The target is a response regulator, with this sequence: MTGDDIFKGKKILVVDDERDVLETLEELLDEFDIETASTFESAIELMESKAYDAAILDIMGVKGFDLLEIAAEKKIPVLMLTAHGLNPDNLVGSIKLGAKSYIPKEKMSEIDIYLKEVLIAQEKGIEKPGNWFARLGSFFDNRFGEGWKNKDKRFWEEFDRTFEVSKDELEKIM

Our starting binder is a nanobody, numbered sequentially along its chain: EVQLVESGGGLVQAGGSLRLSCVASGIDISYEPMAWYRQPPGNERDWVATIGRFKKLYADSVKGRFTVSRDNAKNTLYLQMNSLEPEDTATYYCWDYNLNIWGQGTLVTVSS

Computed backbone of the complex, before any changes:
């Protein structure tokens, strides 16, 4: 079985209050079964009535952290995709509430890479898909400023240790 | 306008207790994911506790001593702090996950 075979038939929920973002994601992820929601209420209705293999959630405008908690409770892996919620506090908060990755909308053209990593990790039982943070490292350094991790130093020391283990595991099997 | 206002800080002796409050206005915090953070004098801020829709999470350093809760009728988040230690001395802040807004903080000083 090739890596592409595990992606066929995967159902992805995308929640964002901006129509053009939803349309762009539908185009970028056209190999997947995409369902969209533009409000918190419609996203909840979909998660209550249907099963999803993953969710891509904005933070702002849709109560994205509430949705993250609900998705995590239902064992739906979540990628956060955000522009106005892009800051170190929300990055840390996303991970603490169970997000699998945290992606700036500036990198939306590469969203399929991040989604596929989450789906592969889910299939293989790897709890933390390891590559997203390494790919975004220089972006976060530039956007958040040098030394941005110092505000949450204890958290980042633990995260960095576990991230390197998960990244190595994922690279060995991909 | 959304505001978070902390209160309840003060001077307390080691072994004592305090209850901090964070009153929210402009937003209904029922089921809202919220957190308490603290910043010891001259140090980096530390996460203390999170209260979400389904669960409460605590930093290891406060587990068993601190309890986060809320009163939806008063739109208020609480942090009950028991068995206080001098290392708990800090300015305590509440934070709203969805809006990324912080209160102004309330100072807790624990004397030996």
């Amino acid at each position: 079985m090739t890596g592409d075979d595990i992606f066929k038939g995967k159902k992805i929920l995308v929640v964002d209050d901006e129509r053009d973002v939803l349309e762009t994601l539908e185009e970028l992820l056209d190999e997947f079964d995409i369902e969209t929601a533009s409000t918190f209420e419609s996203a909840i209705e979909l998660m209550e009535s249907k099963a999803y293999d993953a969710a891509i959630l904005d933070i702002m405008g849709v109560k994205g952290f509430d949705l993250l908690e609900i998705a995590a409770e239902k064992k739906i892996p979540v990628l956060m995709l955000t522009a106005h919620g892009l800051n170190p506090d929300n990055l840390v908060g996303s991970i603490k509430l169970g997000a699998k990755s945290y992606i700036p909308k500036e990198k939306m053209s590469e969203i399929d890479i991040y989604l596929k990593e989450v789906l592969i990790a889910q299939e293989k039982g790897i709890e933390k898909p390891g590559n997203w943070f390494a790919r975004l490292g220089s972006f976060f350094d530039n956007r958040f400023g040098e030394g941005w991790k110092n505000k949450d130093k204890r958290f980042w020391e633990e995260f960095d240790r576990t991230f390197e283990v998960s990244k190595d595991e994922l690279e060995k099997i991909m | 306008e959304v505001q978070l206002v902390e209160s309840g800080g003060g001077l307390v002796q080691a072994g004592g207790s305090l209850r901090l409050s964070c009153v929210a206005s402009g937003i209904d915090i029922s089921y809202e994911p919220m957190a308490w953070y603290r910043q010891p004098p001259g140090n980096e801020r530390d996460w203390v506790a999170t209260i979400g829709r389904f669960k409460k999470l605590y930093a290891d350093s406060v587990k068993g001593r601190f309890t986060v809760s809320r009163d939806n009728a008063k739109n208020t988040l609480y942090l009950q702090m028991n068995s206080l230690e001098p290392e708990d001395t800090a300015t305590y802040y509440c934070w709203d996950y969805n809006l990324n807004i912080w209160g102004q903080g309330t100072l807790v000083t624990v004397s030996s």

Every structure and binding outcome you meet here is computed, and none is measured.

## Design 1: Y31G and N100D

We begin with Y31G in the binder's CDR1 and N100D in its CDR3, and the prediction flags a loss of affinity. Position 31 only grazes the target, as tyrosine or glycine. Asp100 gains a hydrogen bond to the target's Asn87, but brings a negative charge near its Asp89, which may outweigh that gain. The starting design remains our baseline.

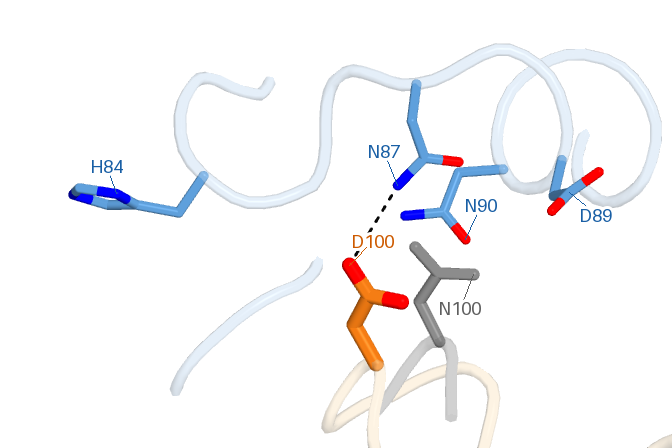
N100D is shown with the old side chain gray, the new one orange, and target residues His84, Asn87, Asp89 and Asn90 blue. The close-ups each come from a single predicted structure, whose polar contacts are dashed; the text goes by what most predictions agree on, which may be fewer bonds.

## Design 2: P33R and F54V

We can label P33R with F54V as strongly affinity-reducing in the model. In the baseline, the binder's Pro33 rests on target Phe65, and Phe54 in CDR2 lies along target Glu69, Ile70 and Glu73. The variant cannot be placed reliably, so we can only suspect that one or both patches are disrupted.

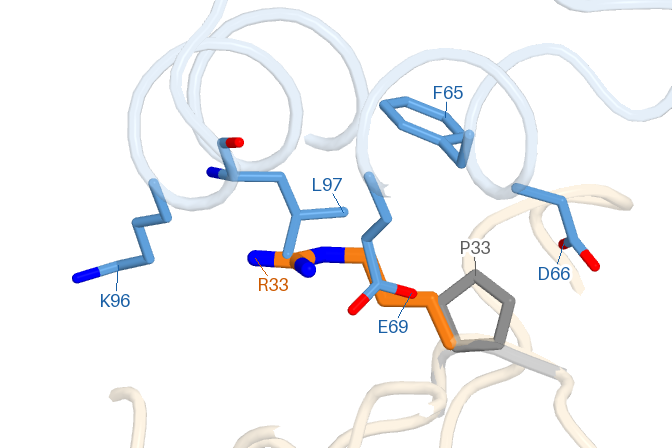
P33R is laid onto the baseline pose, near target Phe65, Asp66 and Leu97.

## Design 3: R53L and K55T

For the R53L, K55T variant, predicted binding deteriorates sharply. The binder's Arg53 normally forms a salt bridge with target Asp66, a backbone hydrogen bond to Glu69 and a contact with Ile70, while Lys55 hardly reaches the target. No dependable pose emerges, but the arginine looks like the larger sacrifice.

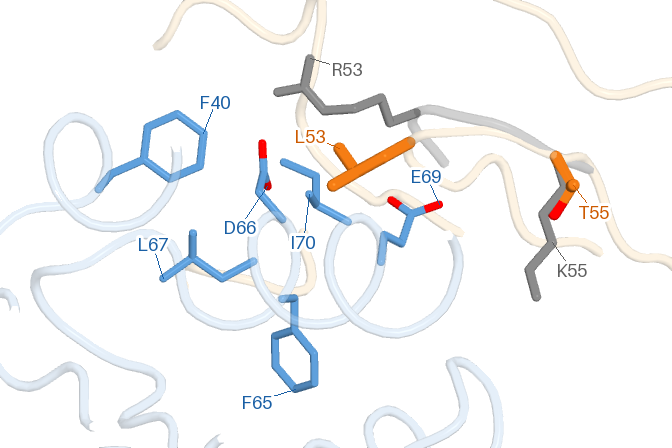
R53L and K55T are laid onto the baseline pose, near target Asp66, Glu69 and Ile70.

## Design 4: E32S and R53L

Following E32S and R53L, the modelled complex is far less stable. Serine removes a binder negative charge that sits close to target Asp66, which should ease repulsion. Any such relief fails to rescue a design lacking Arg53, and again we have no trustworthy pose to inspect.

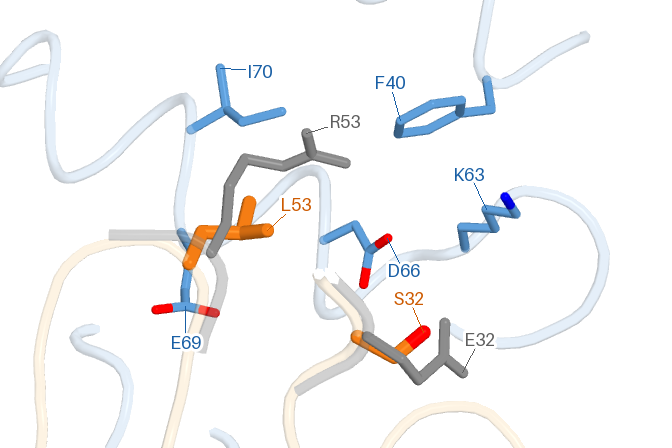
R53L and E32S appear with target Lys63, Asp66, Glu69 and Ile70.

## Design 5: P33Y and R53N

P33Y with R53N is flagged for a large predicted loss of affinity. A bulky ring replaces the compact proline against target Phe65, and a short, neutral amide replaces the arginine that reaches target Asp66. Either could explain why the binder finds no convincing position.

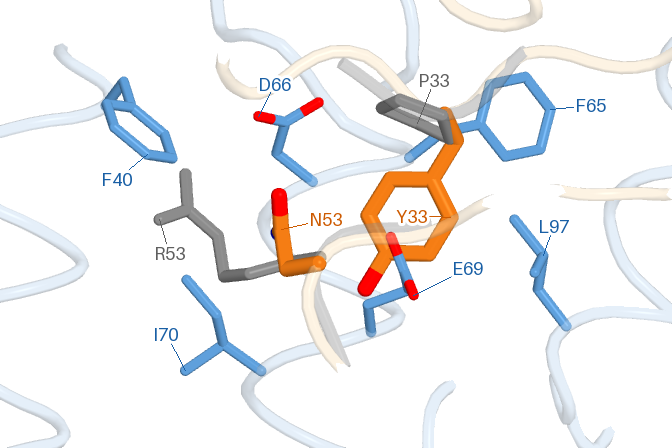
R53N and P33Y are laid onto the baseline pose, near target Phe65, Asp66 and Glu69.

## Design 6: P33F and N100Q

P33F with N100Q reads as strongly affinity-reducing in the prediction. The binder keeps Arg53, yet its placement is still uncertain. Because Asn100 only skims the target, crowding by the new ring near target Phe65 is a plausible cause, though the edits are not separated.

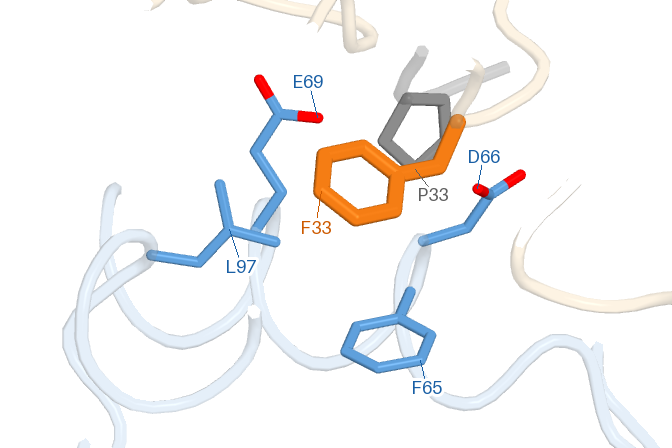
P33F appears with target Phe65, Asp66, Glu69 and Leu97.

## Design 7: R53K and L57D

With R53K and L57D, both in CDR2, binding is expected to deteriorate greatly. Lysine keeps arginine's charge but lacks its broad hydrogen-bonding head, and aspartate puts a charge where Leu57 brushes target Lys96. Without a reliable pose, we cannot divide the blame. Our baseline is still the starting design.

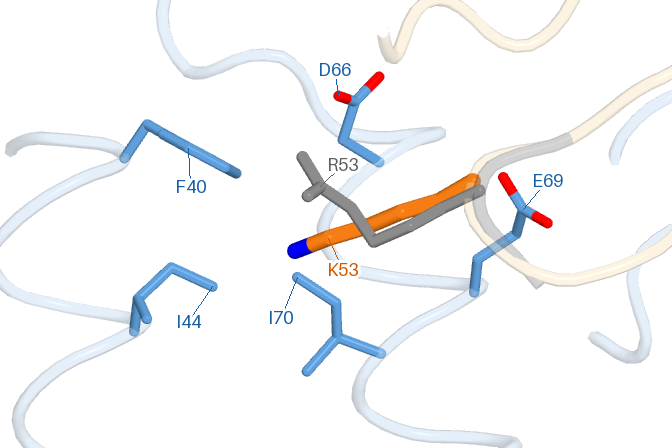
R53K is laid onto the baseline pose, near target Asp66, Glu69 and Ile70.

## Design 8: T50Y and N100Q

Following T50Y and N100Q, the complex is predicted to be more stable. Both old side chains make only glancing contact. Now Tyr50 in CDR2 hydrogen-bonds to target Glu69 and leans on Leu97, while the longer Gln100 touches target Met60 and hydrogen-bonds to Asn87 and Asn90. The added reach apparently outweighs some lost packing by the binder's Trp95 and Tyr97. Both edits enter the baseline.

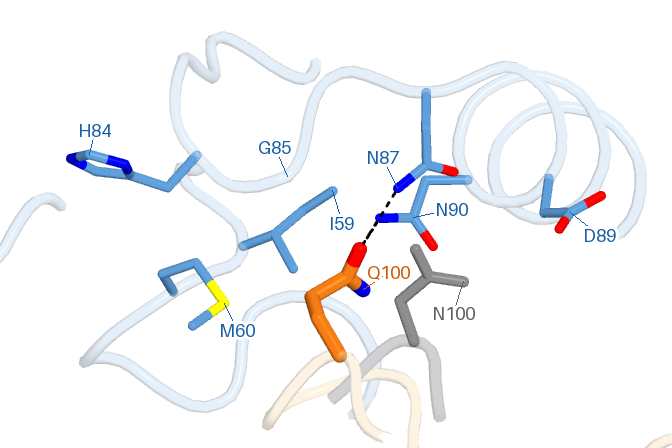
N100Q appears with target Met60, Asn87, Asp89 and Asn90.

## Design 9: E32S and Y50T

Next come E32S and the reversal Y50T, and the model flags an affinity gain. Glu32 has no lasting contact in the baseline, whereas the small, neutral Ser32 hydrogen-bonds to target Asp66. Thr50 gives up the tyrosine's contacts, but the binder's Pro33 now meets target Leu97, and its Lys55 bonds to the backbone of target Lys96. Tyr50 is evidently dispensable here. The new baseline is the starting sequence plus E32S and N100Q.

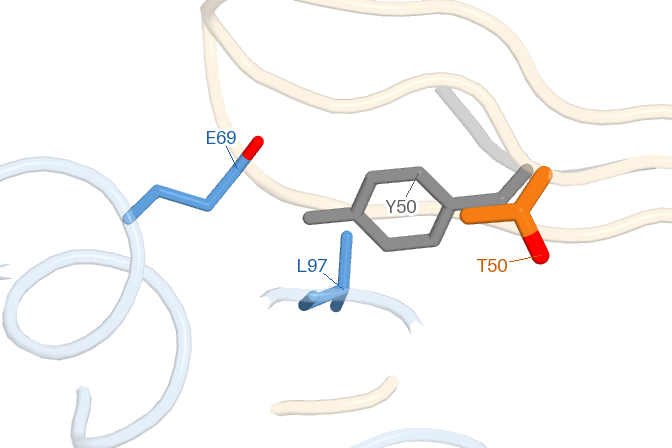
Y50T appears with target Glu69 and Leu97.

## Design 10: R53L and L99G

R53L with L99G is computed to be strongly affinity-reducing. This time we can see what leucine does: it keeps the backbone bond to target Glu69 and the contact with Ile70, but loses the salt bridge to Asp66 and the packing against Glu69. Gly99 surrenders a faint contact with target Met60 and may loosen CDR3. Framework contacts with target Asp89 and Arg154 also disappear.

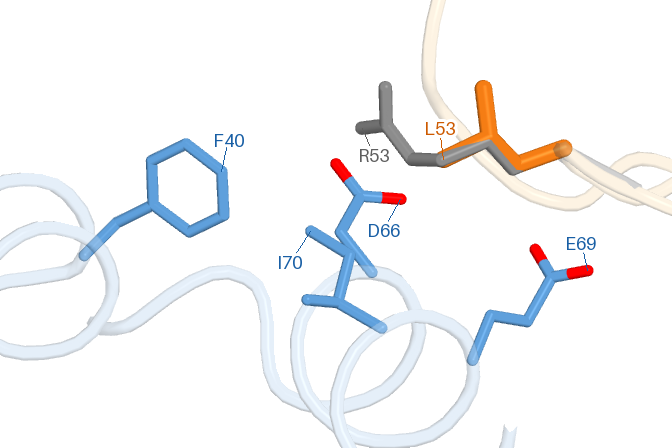
R53L appears with target Phe40, Asp66, Glu69 and Ile70.

## Design 11: S32Q and Y97F

For the S32Q, Y97F variant, modelled binding falls steeply. Gln32 loses serine's hydrogen bond to target Asp66, perhaps because it is too long for that spot. In CDR3, Phe97 still sits against target Phe65, so the contacts show no direct cost for removing the hydroxyl, although we cannot rule one out.

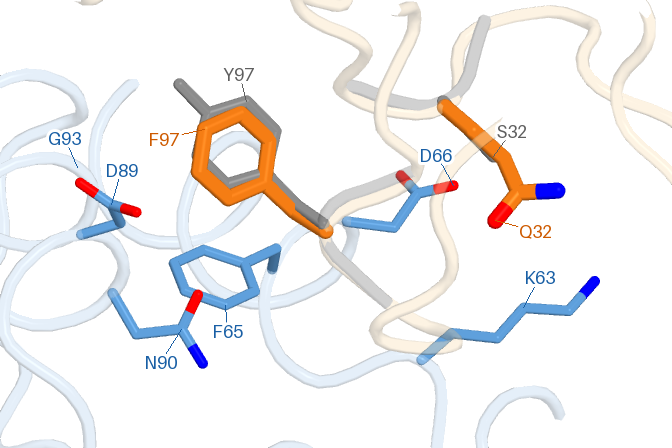
Y97F and S32Q appear with target Phe65, Asp66, Asp89 and Gly93.

## Design 12: P33W and K55L

After P33W and K55L, the predicted complex is much less stable. Trp33 does find contacts, against target Phe65, Glu69 and Leu97. But Leu55 loses lysine's hold on target Lys96 and Leu97, and the binder's Arg53 loses its salt bridge. The large ring may fit only at its neighbours' expense.

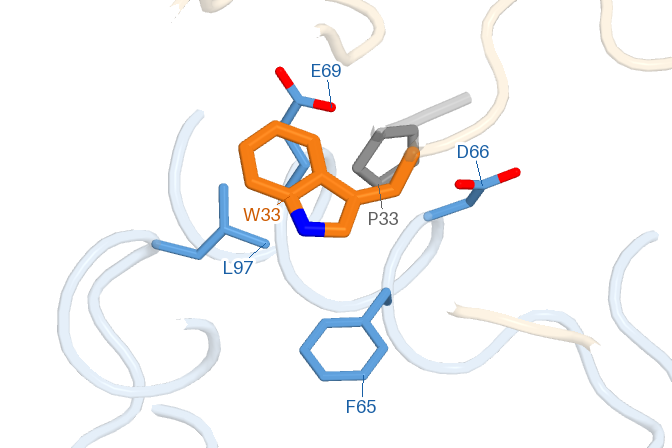
P33W appears with target Phe65, Asp66, Glu69 and Leu97.

## Design 13: F54K and K55L

The prediction for F54K with K55L signals a large affinity loss. Lys54 gains a salt bridge to target Glu73, but Leu55 scarcely engages the target. The binder also loses Arg53's bridge to target Asp66 and Asn98's bond to the backbone of target Gly64. A new charge pair seems poor compensation, and design 9 remains the baseline.

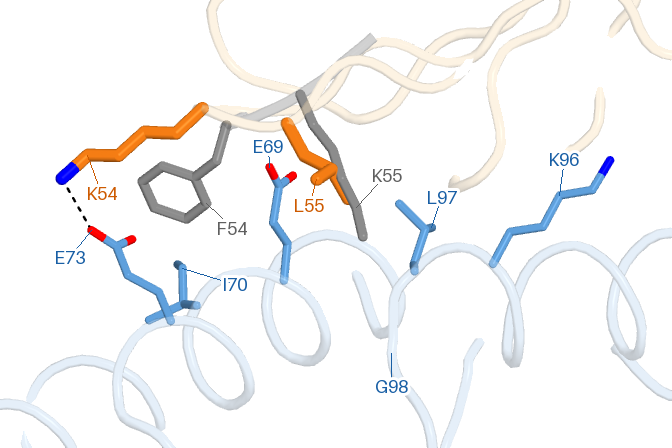
F54K and K55L appear with target Glu69, Glu73, Lys96 and Leu97.

## Design 14: P33V and Y97W

P33V with Y97W comes out as affinity-enhancing in the model. Val33 stays against target Phe65 and Asp66 and adds a backbone hydrogen bond to Asp66, plausibly because valine has the backbone NH that proline lacks. The broader Trp97 extends from target Phe65 to Asp89 and Gly93.

The binder's Phe54 and Lys55 also gain backbone bonds to target Glu69. Notice that Arg53's salt bridge and Lys55's bond to target Lys96 both vanish, so losing those contacts cannot by itself explain the earlier setbacks. Both edits join the baseline, and they share the credit.

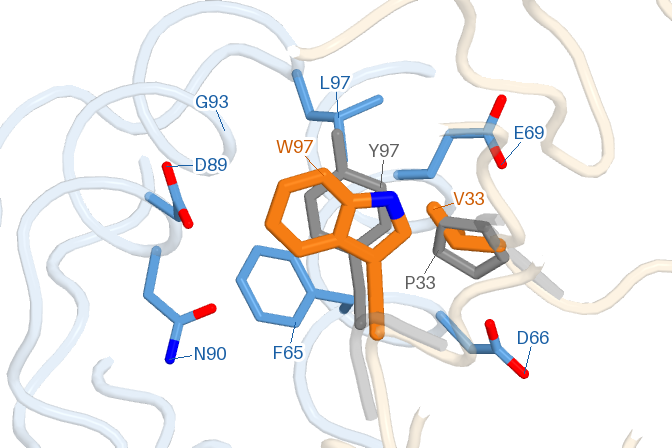
P33V and Y97W appear with target Phe65, Asp66, Asp89 and Gly93.

## Design 15: L57R and W97I

For the L57R, W97I variant, binding is predicted to weaken greatly. Ile97 still touches target Phe65 but no longer spans Asp89 and Gly93. Arg57 loses leucine's contact with target Lys96, possibly through charge repulsion, and the binder's Trp47 parts from that lysine too. Neither edit is kept.

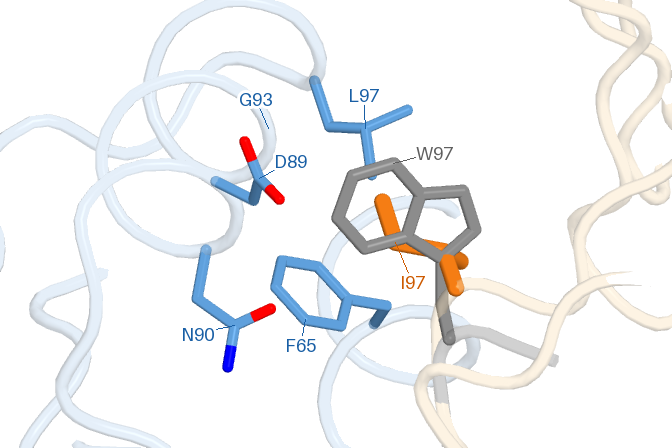
W97I appears with target Phe65, Asp89 and Gly93.

## What this target wants

The best overall is design 14, which carries E32S, P33V, Y97W and N100Q and is predicted to bind far better than the start, in a confidently modelled pose.

Here is its sequence: EVQLVESGGGLVQAGGSLRLSCVASGIDISYSVMAWYRQPPGNERDWVATIGRFKKLYADSVKGRFTVSRDNAKNTLYLQMNSLEPEDTATYYCWDWNLQIWGQGTLVTVSS

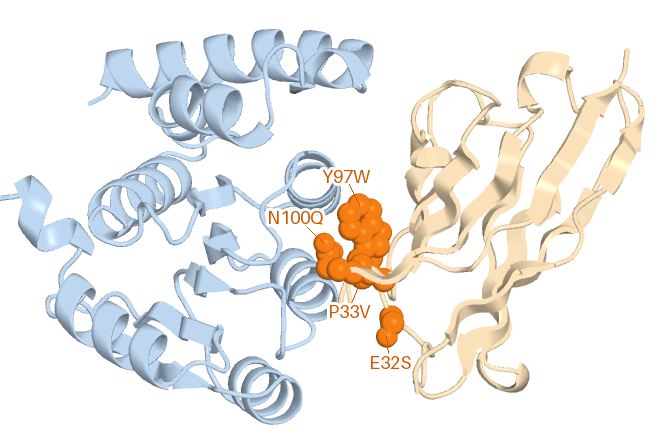
The whole final complex shows the target in pale blue, the binder in pale orange, and the side chains that differ from the start as orange spheres.

The predictions favor a binder that fits closely around the target's Phe65 and Asp66. That means a small, neutral hydrogen-bonding residue at binder position 32, compact valine at 33, and a broad aromatic ring at 97. The binder's Asn98, never edited, bonds to the target backbone from Gly64 to Asp66, while a long, neutral amide at 100 reaches target Met60 and Asn90.

In CDR2, the predictions favor keeping Arg53, Phe54 and Lys55, whose backbones bond to target Glu69 while the phenyl ring lies along that helix. The binder's Leu57 and Trp47 offer nonpolar surfaces to target Lys96, and its Tyr37 and Arg45 add framework support at target Asp89 and Lys151.

They disfavor designs that replace Arg53 or Phe54, put a bulky residue at 33, lengthen Ser32 to glutamine, shrink the side chain at 97, or place a charge at 57 or an acid at 100. Because every design changes two residues at once, each of these preferences remains an inference.